# Mutational analysis of a minibinder against a Eubacteriales leucine-rich repeat protein

The binder covers a surface of loops on its target, a leucine-rich repeat protein from Eubacteriales. Aromatic side chains lie there among lysines, acidic residues and small polar groups. All structures and binding effects described here are computed, and would require experiments to confirm them.

Target sequence: MEITLENGLIMENGVVKSGKNCEGDIVLPEDAKAIAPKAFYNNKKITSLTLPEGLTSIGAYAVSGCKNLAYMLIPGSVTDIGDHGLMKKFESDVGFTHVMENKEYYPLIRCPAGSYVDTFMQQIRQSDSWEDSHGTRHFVEIEYI

Starting binder, a helical protein of 77 residues: MDYDKLSLEEKREVLEGLMDILADLINDVDDDDLISEFIKIKDELKENKNNPVVLAKKIRESIAFLERVLEQLEKQQ

Backbone model:
């Protein structure tokens, strides 16, 4: 049974099905257990997402195109993040040659130290860290709660 | 301009530049169909990175697509 909340969230059985009509700072309800794939796809209006304790999974491309998403608060209960699940921008990479660019692909991630999300983001930060003669590198930012 | 005469590496460089421009613009586009088309172009480039005939066609397609993206952004103002 699908339910539309006052802030525009569409929920079904603990799953955030869609946040396409959301804007501003969004706090998911306490009973949210999962974010469906593409739930916030191309939402230019949200600025933050707060995920509740008990939420376990974030679907693929959940926040893709959320260009104004400044941060996400992600609890230690999250143990499953789909492909591009935390990536907020559409990227240019086509796999030909590497061109250094100063792009913010991820929101600020606020999470418990040692959580699954912490490890997940640390691996991204390591694989995206490089320097050339200009010192440019991809940026991943983590703030521990 | 005759993109067929570019070397394979030159074709790739032109396409990477076009994709950089398009990615910056596409993040401002409200039309989901244009975003889907951008992603499709990227996927086709990844699949054909060593095919100079396909890459030359994709340069022309990407330039035409860029014009459509710019027209869409003008309408959104």
């Amino acid at each position: 049974m699908e339910i539309t909340l006052e802030n525009g969230l569409i929920m079904e059985n603990g799953v955030v099905k869609s946040g396409k009509n959301c804007e501003g700072d969004i706090v998911l309800p306490e009973d949210a257990k999962a974010i469906a794939p593409k739930a916030f796809y191309n939402n230019k209006k949200i600025t933050s997402l707060t995920l509740p304790e008990g939420l376990t999974s974030i679907g693929a491309y959940a926040v893709s195109g959320c260009k104004n998403l400044a941060y996400m608060l992600i609890p230690g209960s999250v143990t499953d993040i789909g492909d591009h699940g935390l990536m907020k921008k559409f990227e240019s990479d086509v796999g030909f040659t590497h061109v250094m660019e100063n792009k913010e692909y991820y929101p600020l991630i606020r999470c418990p130290a040692g959580s699954y999300v912490d490890t997940f983001m640390q691996q991204i930060r390591q694989s995206d860290s490089w320097e050339d003669s200009h010192g440019t590198r991809h940026f991943v930012e983590i703030e521990y709660i | 301009m005759d993109y067929d005469k570019l070397s394979l590496e030159e074709k790739r460089e032109v396409l990477e530049g076009l994709m950089d421009i398009l990615a910056d613009l596409i993040n401002d586009v409200d039309d989901d169909d244009l975003i889907s088309e951008f992603i499709k172009i990227k996927d086709e480039l990844k699949e054909n990175k060593n095919n100079p005939v396909v890459l030359a066609k994709k340069i022309r397609e990407s330039i035409a697509f860029l014009e459509r993206v710019l027209e869409q952004l003008e309408k959104q103002q």

Each round mutates the parent, meaning the best design so far, and is compared with it.

## 1. Lysine 42 to histidine

Mutating lysine 42 to histidine, in helix 2, is predicted to be neutral. Histidine keeps the packing against target Val94, adds packing against Glu91 and Ser92, and hydrogen bonds to the target backbone at Asp93 instead of Glu91. These changes and others along helix 1 apparently balance, and lysine stays.

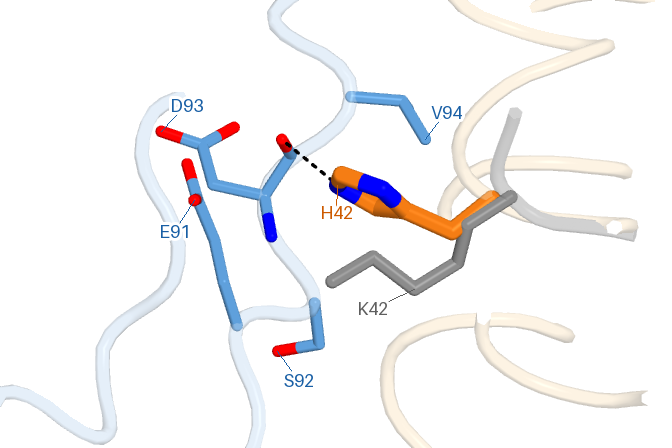
Lysine 42 (gray) to histidine (orange), with target Glu91, Ser92, Asp93 and Val94 in blue. Dashes in these pictures mark polar contacts in a single prediction; the text follows the consensus of the predictions, so the two can differ.

## 2. Serine 36 to aspartate

Serine 36 to aspartate, also in helix 2, is predicted to improve binding. Serine has no stable partner, whereas aspartate forms a salt bridge with target Lys38 and a hydrogen bond with target Tyr41. The carboxylate probably helps by serving both groups, and binder Asp30 also gains a salt bridge to target Lys44. This variant becomes the parent.

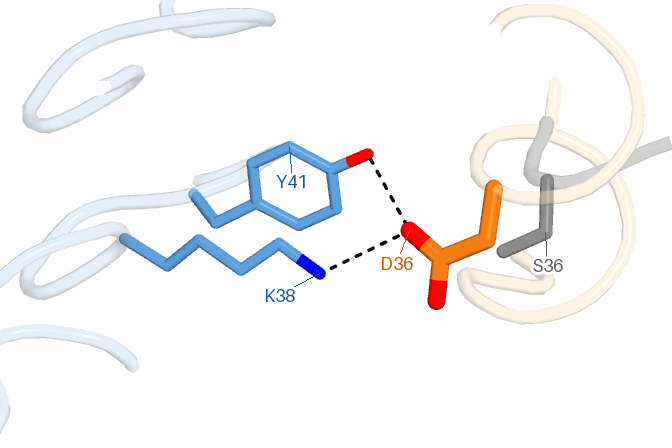
Serine 36 to aspartate, with target Lys38 and Tyr41.

## 3. Phenylalanine 38 to leucine

Changing phenylalanine 38 to leucine is predicted to destabilize the complex severely. In the parent, this helix 2 ring only grazes target Phe90 and Glu91, which hardly explains so large an effect. The variant cannot be placed reliably on the target and is dropped. The ring may support the binder's own helical packing.

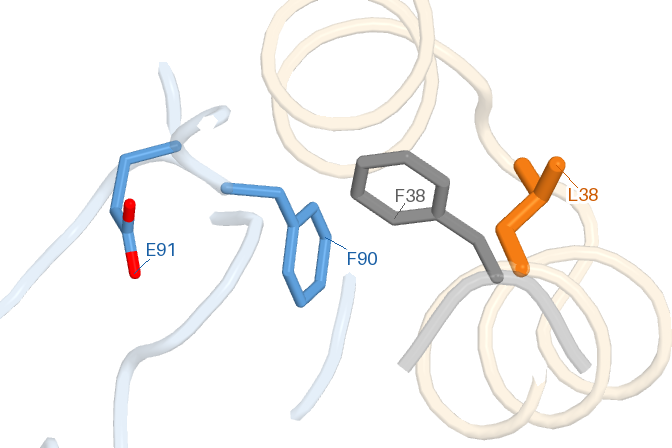
Phenylalanine 38 to leucine, overlaid on the parent's pose, with target Phe90 and Glu91.

## 4. Isoleucine 35 to alanine

Isoleucine 35 to alanine, in helix 2, is expected to help. Alanine gives up contact with target Asn42 but still meets target Tyr41 and Phe90, which now also pack against binder Asp36 and Phe38, respectively. A smaller side chain may let the helix settle against these rings. The mutation is carried forward, despite the loss of binder Asp30's salt bridge.

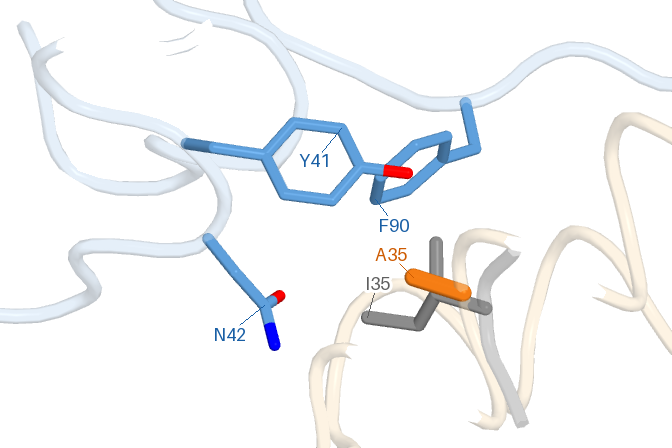
Isoleucine 35 to alanine, with target Tyr41, Asn42 and Phe90.

## 5. Arginine 12 to lysine and aspartate 31 to asparagine

Together, arginine 12 to lysine and aspartate 31 to asparagine have little predicted effect. In helix 1, lysine rests on target Phe96 as arginine does, while loop residue 31 only brushes target Asn42 in either form. Neither mutation is retained.

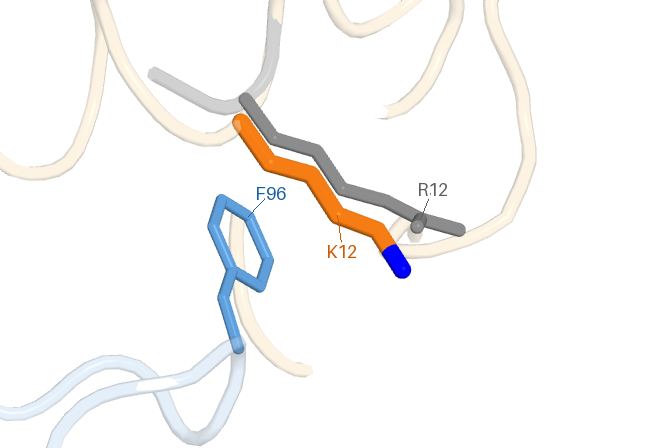
Arginine 12 to lysine, with target Phe96.

## 6. Phenylalanine 38 to isoleucine and lysine 42 to asparagine

Pairing phenylalanine 38 to isoleucine with lysine 42 to asparagine is predicted to be strongly deleterious. The parent's Phe38 lies against target Phe90, and its Lys42 contacts target Glu91, Ser92 and Val94, forming a salt bridge with the first. No dependable structure emerges, and the pair is discarded. The effects cannot be separated, although round 3 suggests that losing the ring could suffice.

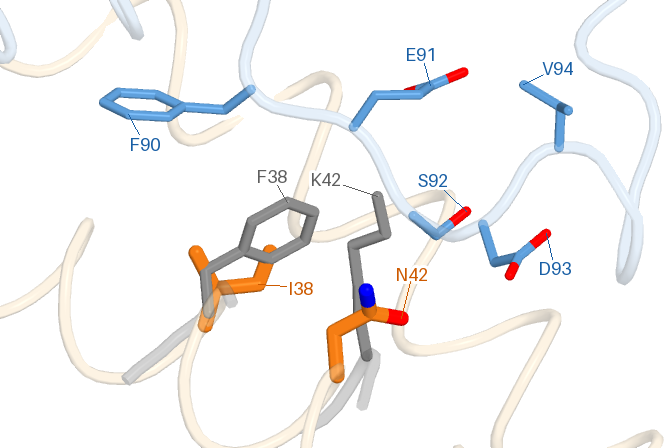
Phenylalanine 38 to isoleucine and lysine 42 to asparagine, with target Phe90 through Val94.

## 7. Isoleucine 39 to alanine

Isoleucine 39 to alanine is expected to hurt greatly. From helix 2, isoleucine reaches an aromatic cluster of target Tyr41, Tyr61 and Phe90, whereas alanine makes no lasting contact. Binder Lys42 also loses its salt bridge to target Glu91. Unlike position 35, a turn away, this site seems to need hydrophobic bulk, and isoleucine remains.

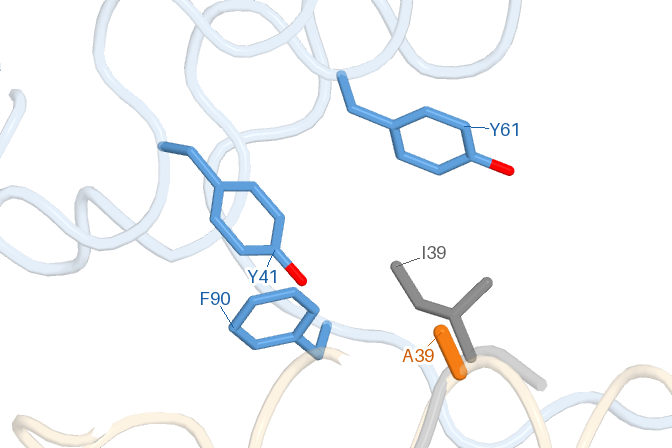
Isoleucine 39 to alanine, with target Tyr41, Tyr61 and Phe90.

## 8. Aspartate 20 to glutamate

For aspartate 20 to glutamate, in helix 1, the predicted effect is negligible. Aspartate hydrogen bonds to target Ser92 but sits near the negative charge of target Glu101. Glutamate does neither, merely skimming Ser92, so the lost bond and eased repulsion may cancel. The parent is unchanged.

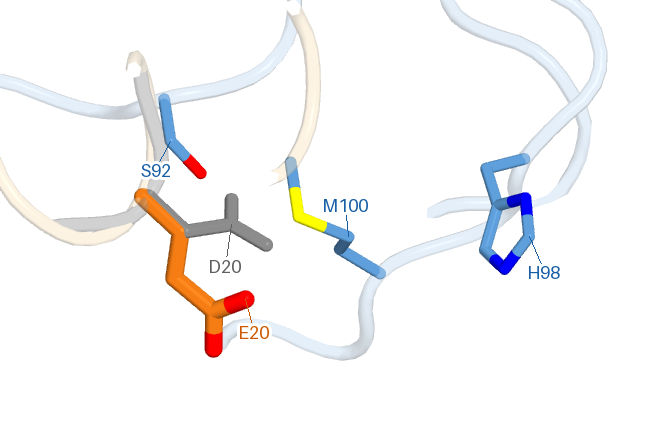
Aspartate 20 to glutamate, with target Ser92, His98 and Met100.

## 9. Glutamate 9 to leucine

Glutamate 9 to leucine is predicted to be neutral and is not kept. Neither side chain engages the target consistently from this early part of helix 1, which probably explains why exchanging charge for hydrophobicity matters so little.

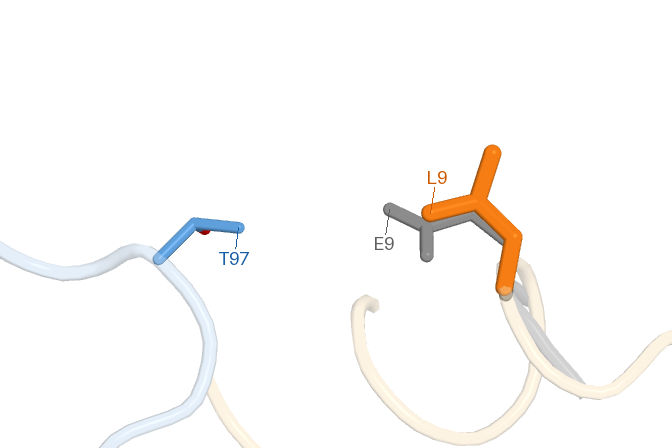
Glutamate 9 to leucine, with target Thr97.

## 10. Aspartate 32 to tyrosine

Mutating aspartate 32 to tyrosine, in helix 2, is predicted to impair binding sharply. Aspartate forms a salt bridge with target Lys20, hydrogen bonds to target Asn42 and lies against target Tyr41. Tyrosine preserves only the packing. Losing both polar contacts at once, or accommodating a bulky ring, may be the cause, and aspartate stays.

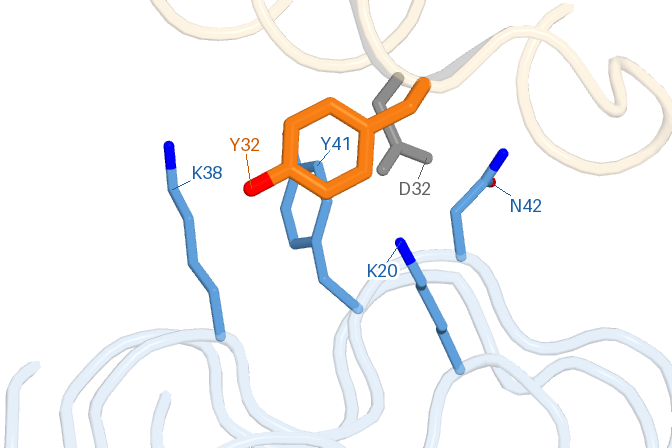
Aspartate 32 to tyrosine, with target Lys20, Lys38, Tyr41 and Asn42.

## 11. Phenylalanine 38 to lysine

The predicted effect of phenylalanine 38 to lysine is strongly negative. A flexible, charged chain replaces the ring that meets target Phe90, and the bound arrangement becomes uncertain. As with leucine, the missing aromatic shape is a plausible cause. The parent stands.

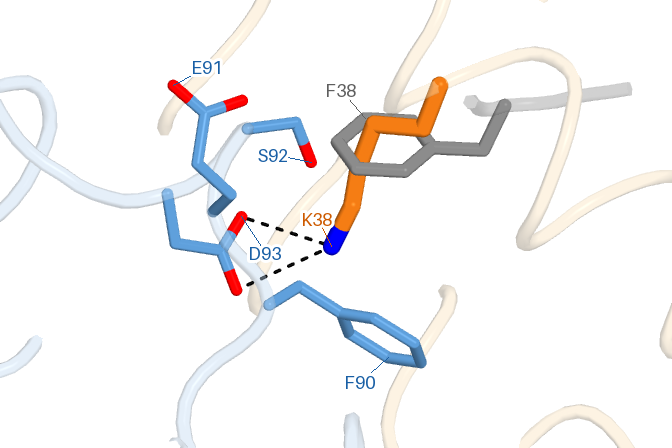
Phenylalanine 38 to lysine, with target Phe90, Glu91, Ser92 and Asp93.

## 12. Phenylalanine 38 to aspartate

Phenylalanine 38 to aspartate is predicted to be highly deleterious. The ring beside target Phe90 is again removed, and no reliable binding geometry results. Because aliphatic, basic and acidic replacements all fare badly, the ring itself probably matters, whether for the interface or the fold. Phenylalanine is kept.

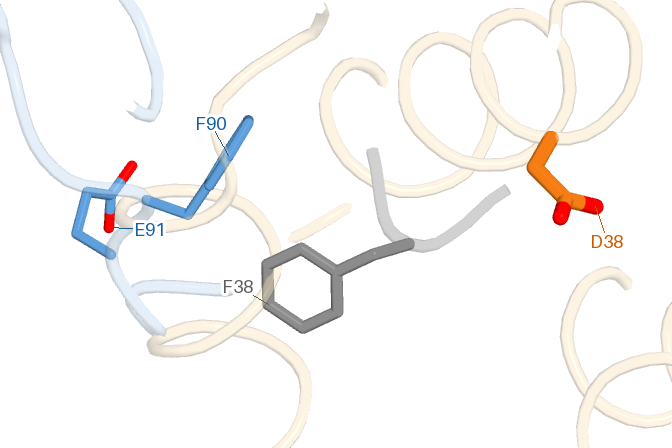
Phenylalanine 38 to aspartate, overlaid on the parent's pose, with target Phe90 and Glu91.

## 13. Aspartate 32 to glutamate

Aspartate 32 to glutamate is expected neither to help nor to hurt. The longer acid retains the salt bridge to target Lys20 and the packing against target Tyr41. Its hydrogen bond to target Asn42 is lost, but the backbone of binder Asp30 supplies another, perhaps compensating. The mutation is not adopted.

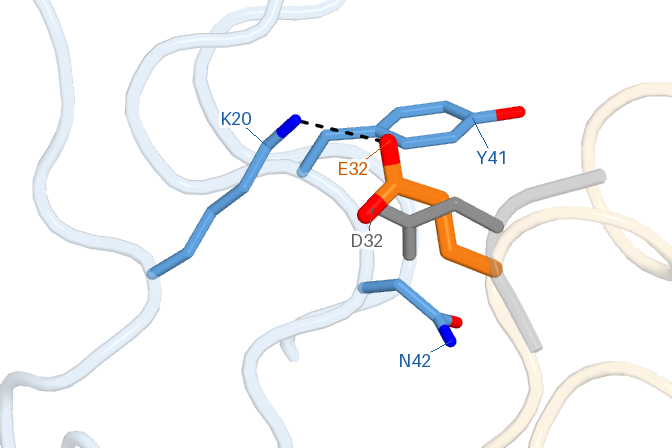
Aspartate 32 to glutamate, with target Lys20, Tyr41 and Asn42.

## 14. Aspartate 30 to methionine

Changing aspartate 30 to methionine, in the loop between helices 1 and 2, leaves predicted binding about the same. Aspartate has only marginal contact with target Asn42 and Lys44. Methionine leans on that lysine, and the backbone of binder Val29 hydrogen bonds to it, but these additions appear to be worth little. The parent is retained.

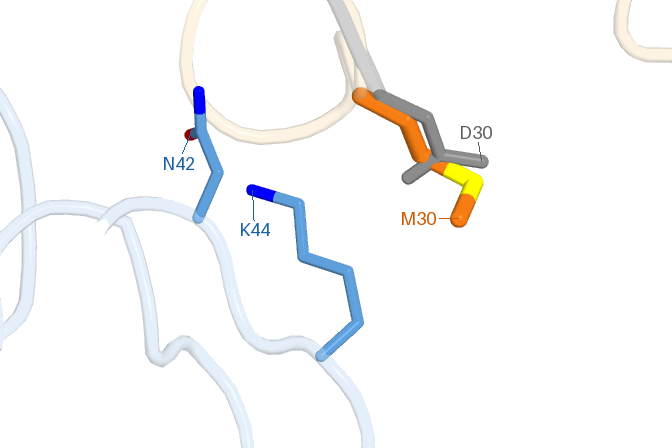
Aspartate 30 to methionine, with target Asn42 and Lys44.

## 15. Aspartate 32 to serine

Aspartate 32 to serine is predicted to be neutral and is not carried forward. Serine keeps the packing against target Tyr41 and the hydrogen bond to target Asn42, but lacks the salt bridge to target Lys20. Read alongside glutamate and tyrosine, this suggests that a modestly sized residue with either polar contact is sufficient.

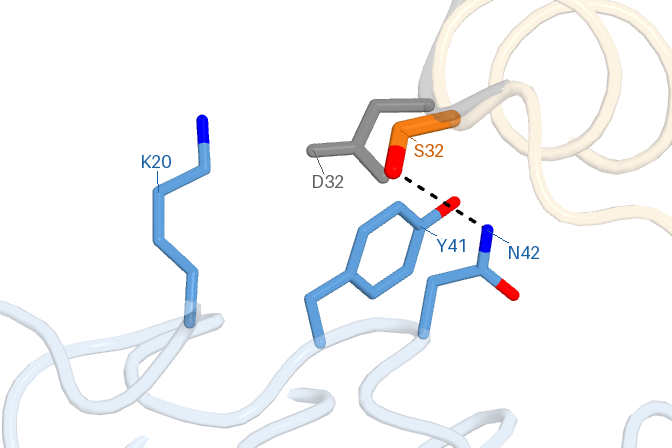
Aspartate 32 to serine, with target Lys20, Tyr41 and Asn42.

## 16. Glutamate 16 to leucine and asparagine 27 to aspartate

In helix 1, glutamate 16 to leucine combined with asparagine 27 to aspartate is predicted to destabilize the complex. Leucine cannot reproduce glutamate's hydrogen bonds to the target backbone at Thr97 and His98, and scarcely reaches target Phe96. Aspartate gains a salt bridge to target Lys89 but loses packing against it and target Phe90. Binder Asp24 also loses its salt bridge to target Lys103. The cost cannot be assigned to either mutation, and both are dropped.

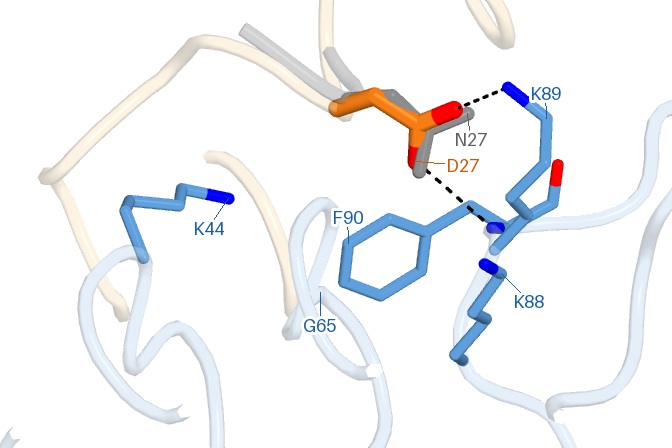
Asparagine 27 to aspartate, with target Lys44, Gly65, Lys88, Lys89 and Phe90.

## 17. Aspartate 20 to lysine and leucine 45 to isoleucine

Combining aspartate 20 to lysine with leucine 45 to isoleucine is predicted to be beneficial. Lysine gives up the hydrogen bond to target Ser92 but removes a negative charge near target Glu101. In helix 2, isoleucine contacts target Val94 and Phe96 as leucine does. Elsewhere, binder Met19 gains contact with target Ser92, while binder Asp24 loses its salt bridge. Charge reversal or a better fit of the branched side chain could explain the gain, but neither is tested alone. Both mutations enter the parent.

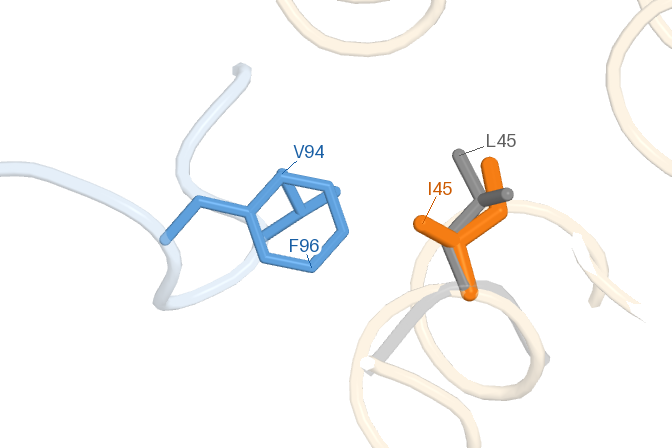
Leucine 45 to isoleucine, with target Val94 and Phe96.

## 18. Alanine 23 to glycine

Alanine 23 to glycine, in helix 1, makes little predicted difference. Removing the methyl group ends its packing against target Glu91 and Ser92, but binder Phe38 gains contact with both, possibly offsetting the loss. Alanine stays.

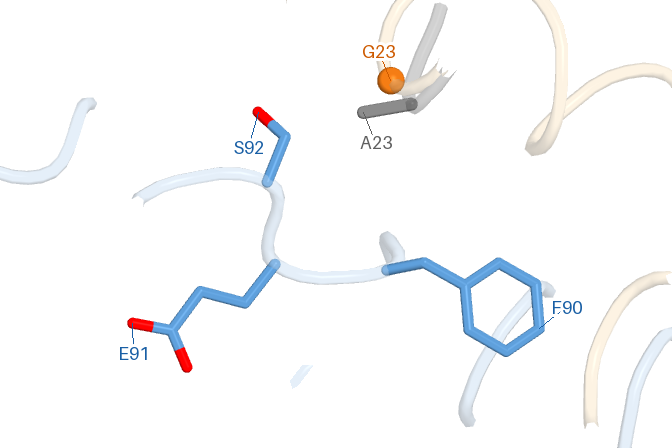
Alanine 23 to glycine, with target Phe90, Glu91 and Ser92.

## 19. Arginine 12 to phenylalanine

For arginine 12 to phenylalanine, the predicted effect is neutral, and the parent stands. Either side chain rests against target Phe96, as lysine does in round 5, so an aromatic partner seems to offer no advantage here.

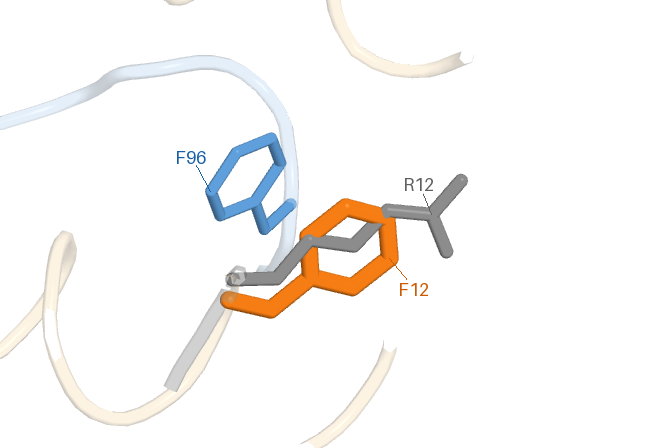
Arginine 12 to phenylalanine, with target Phe96.

## The final design and the target's preferences

The best design is that of round 17, which is predicted to bind far better than the start. It carries aspartate 20 to lysine, isoleucine 35 to alanine, serine 36 to aspartate and leucine 45 to isoleucine.

Final sequence: MDYDKLSLEEKREVLEGLMKILADLINDVDDDDLADEFIKIKDEIKENKNNPVVLAKKIRESIAFLERVLEQLEKQQ

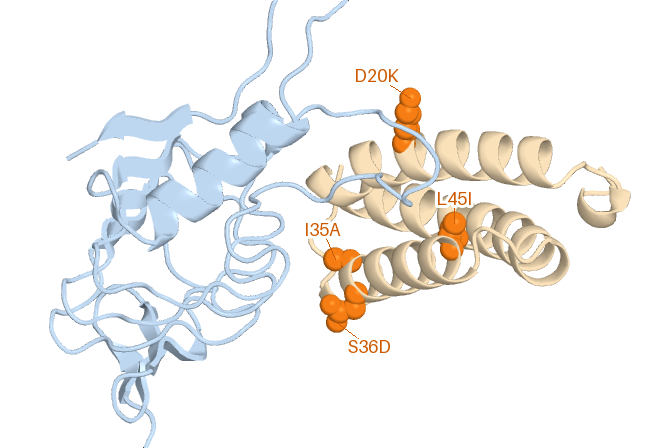
The final complex, with the target in pale blue, the binder in pale orange and side chains that differ from the start as orange spheres.

The predictions favor a closely fitted hydrophobic face against target Tyr41, Tyr61 and Phe90, with phenylalanine at binder position 38, the bulk of isoleucine at 39 and a small residue at 35. Beside it, they favor aspartate at binder position 36, facing target Lys38 and Tyr41, and an acidic or small polar residue at 32 that reaches target Lys20 or Asn42.

Along the target stretch from Lys89 to Glu101, the preferred binder retains Glu16 and Asn27 and adds Lys20 and Ile45, although each pair is assessed only jointly. Binder position 42 accepts lysine or histidine, and positions 9, 12, 23, 30 and 31 tolerate the substitutions tried. Above all, the predictions argue against removing the binder's ring at 38, shrinking 39 to alanine or placing a bulky aromatic residue at 32.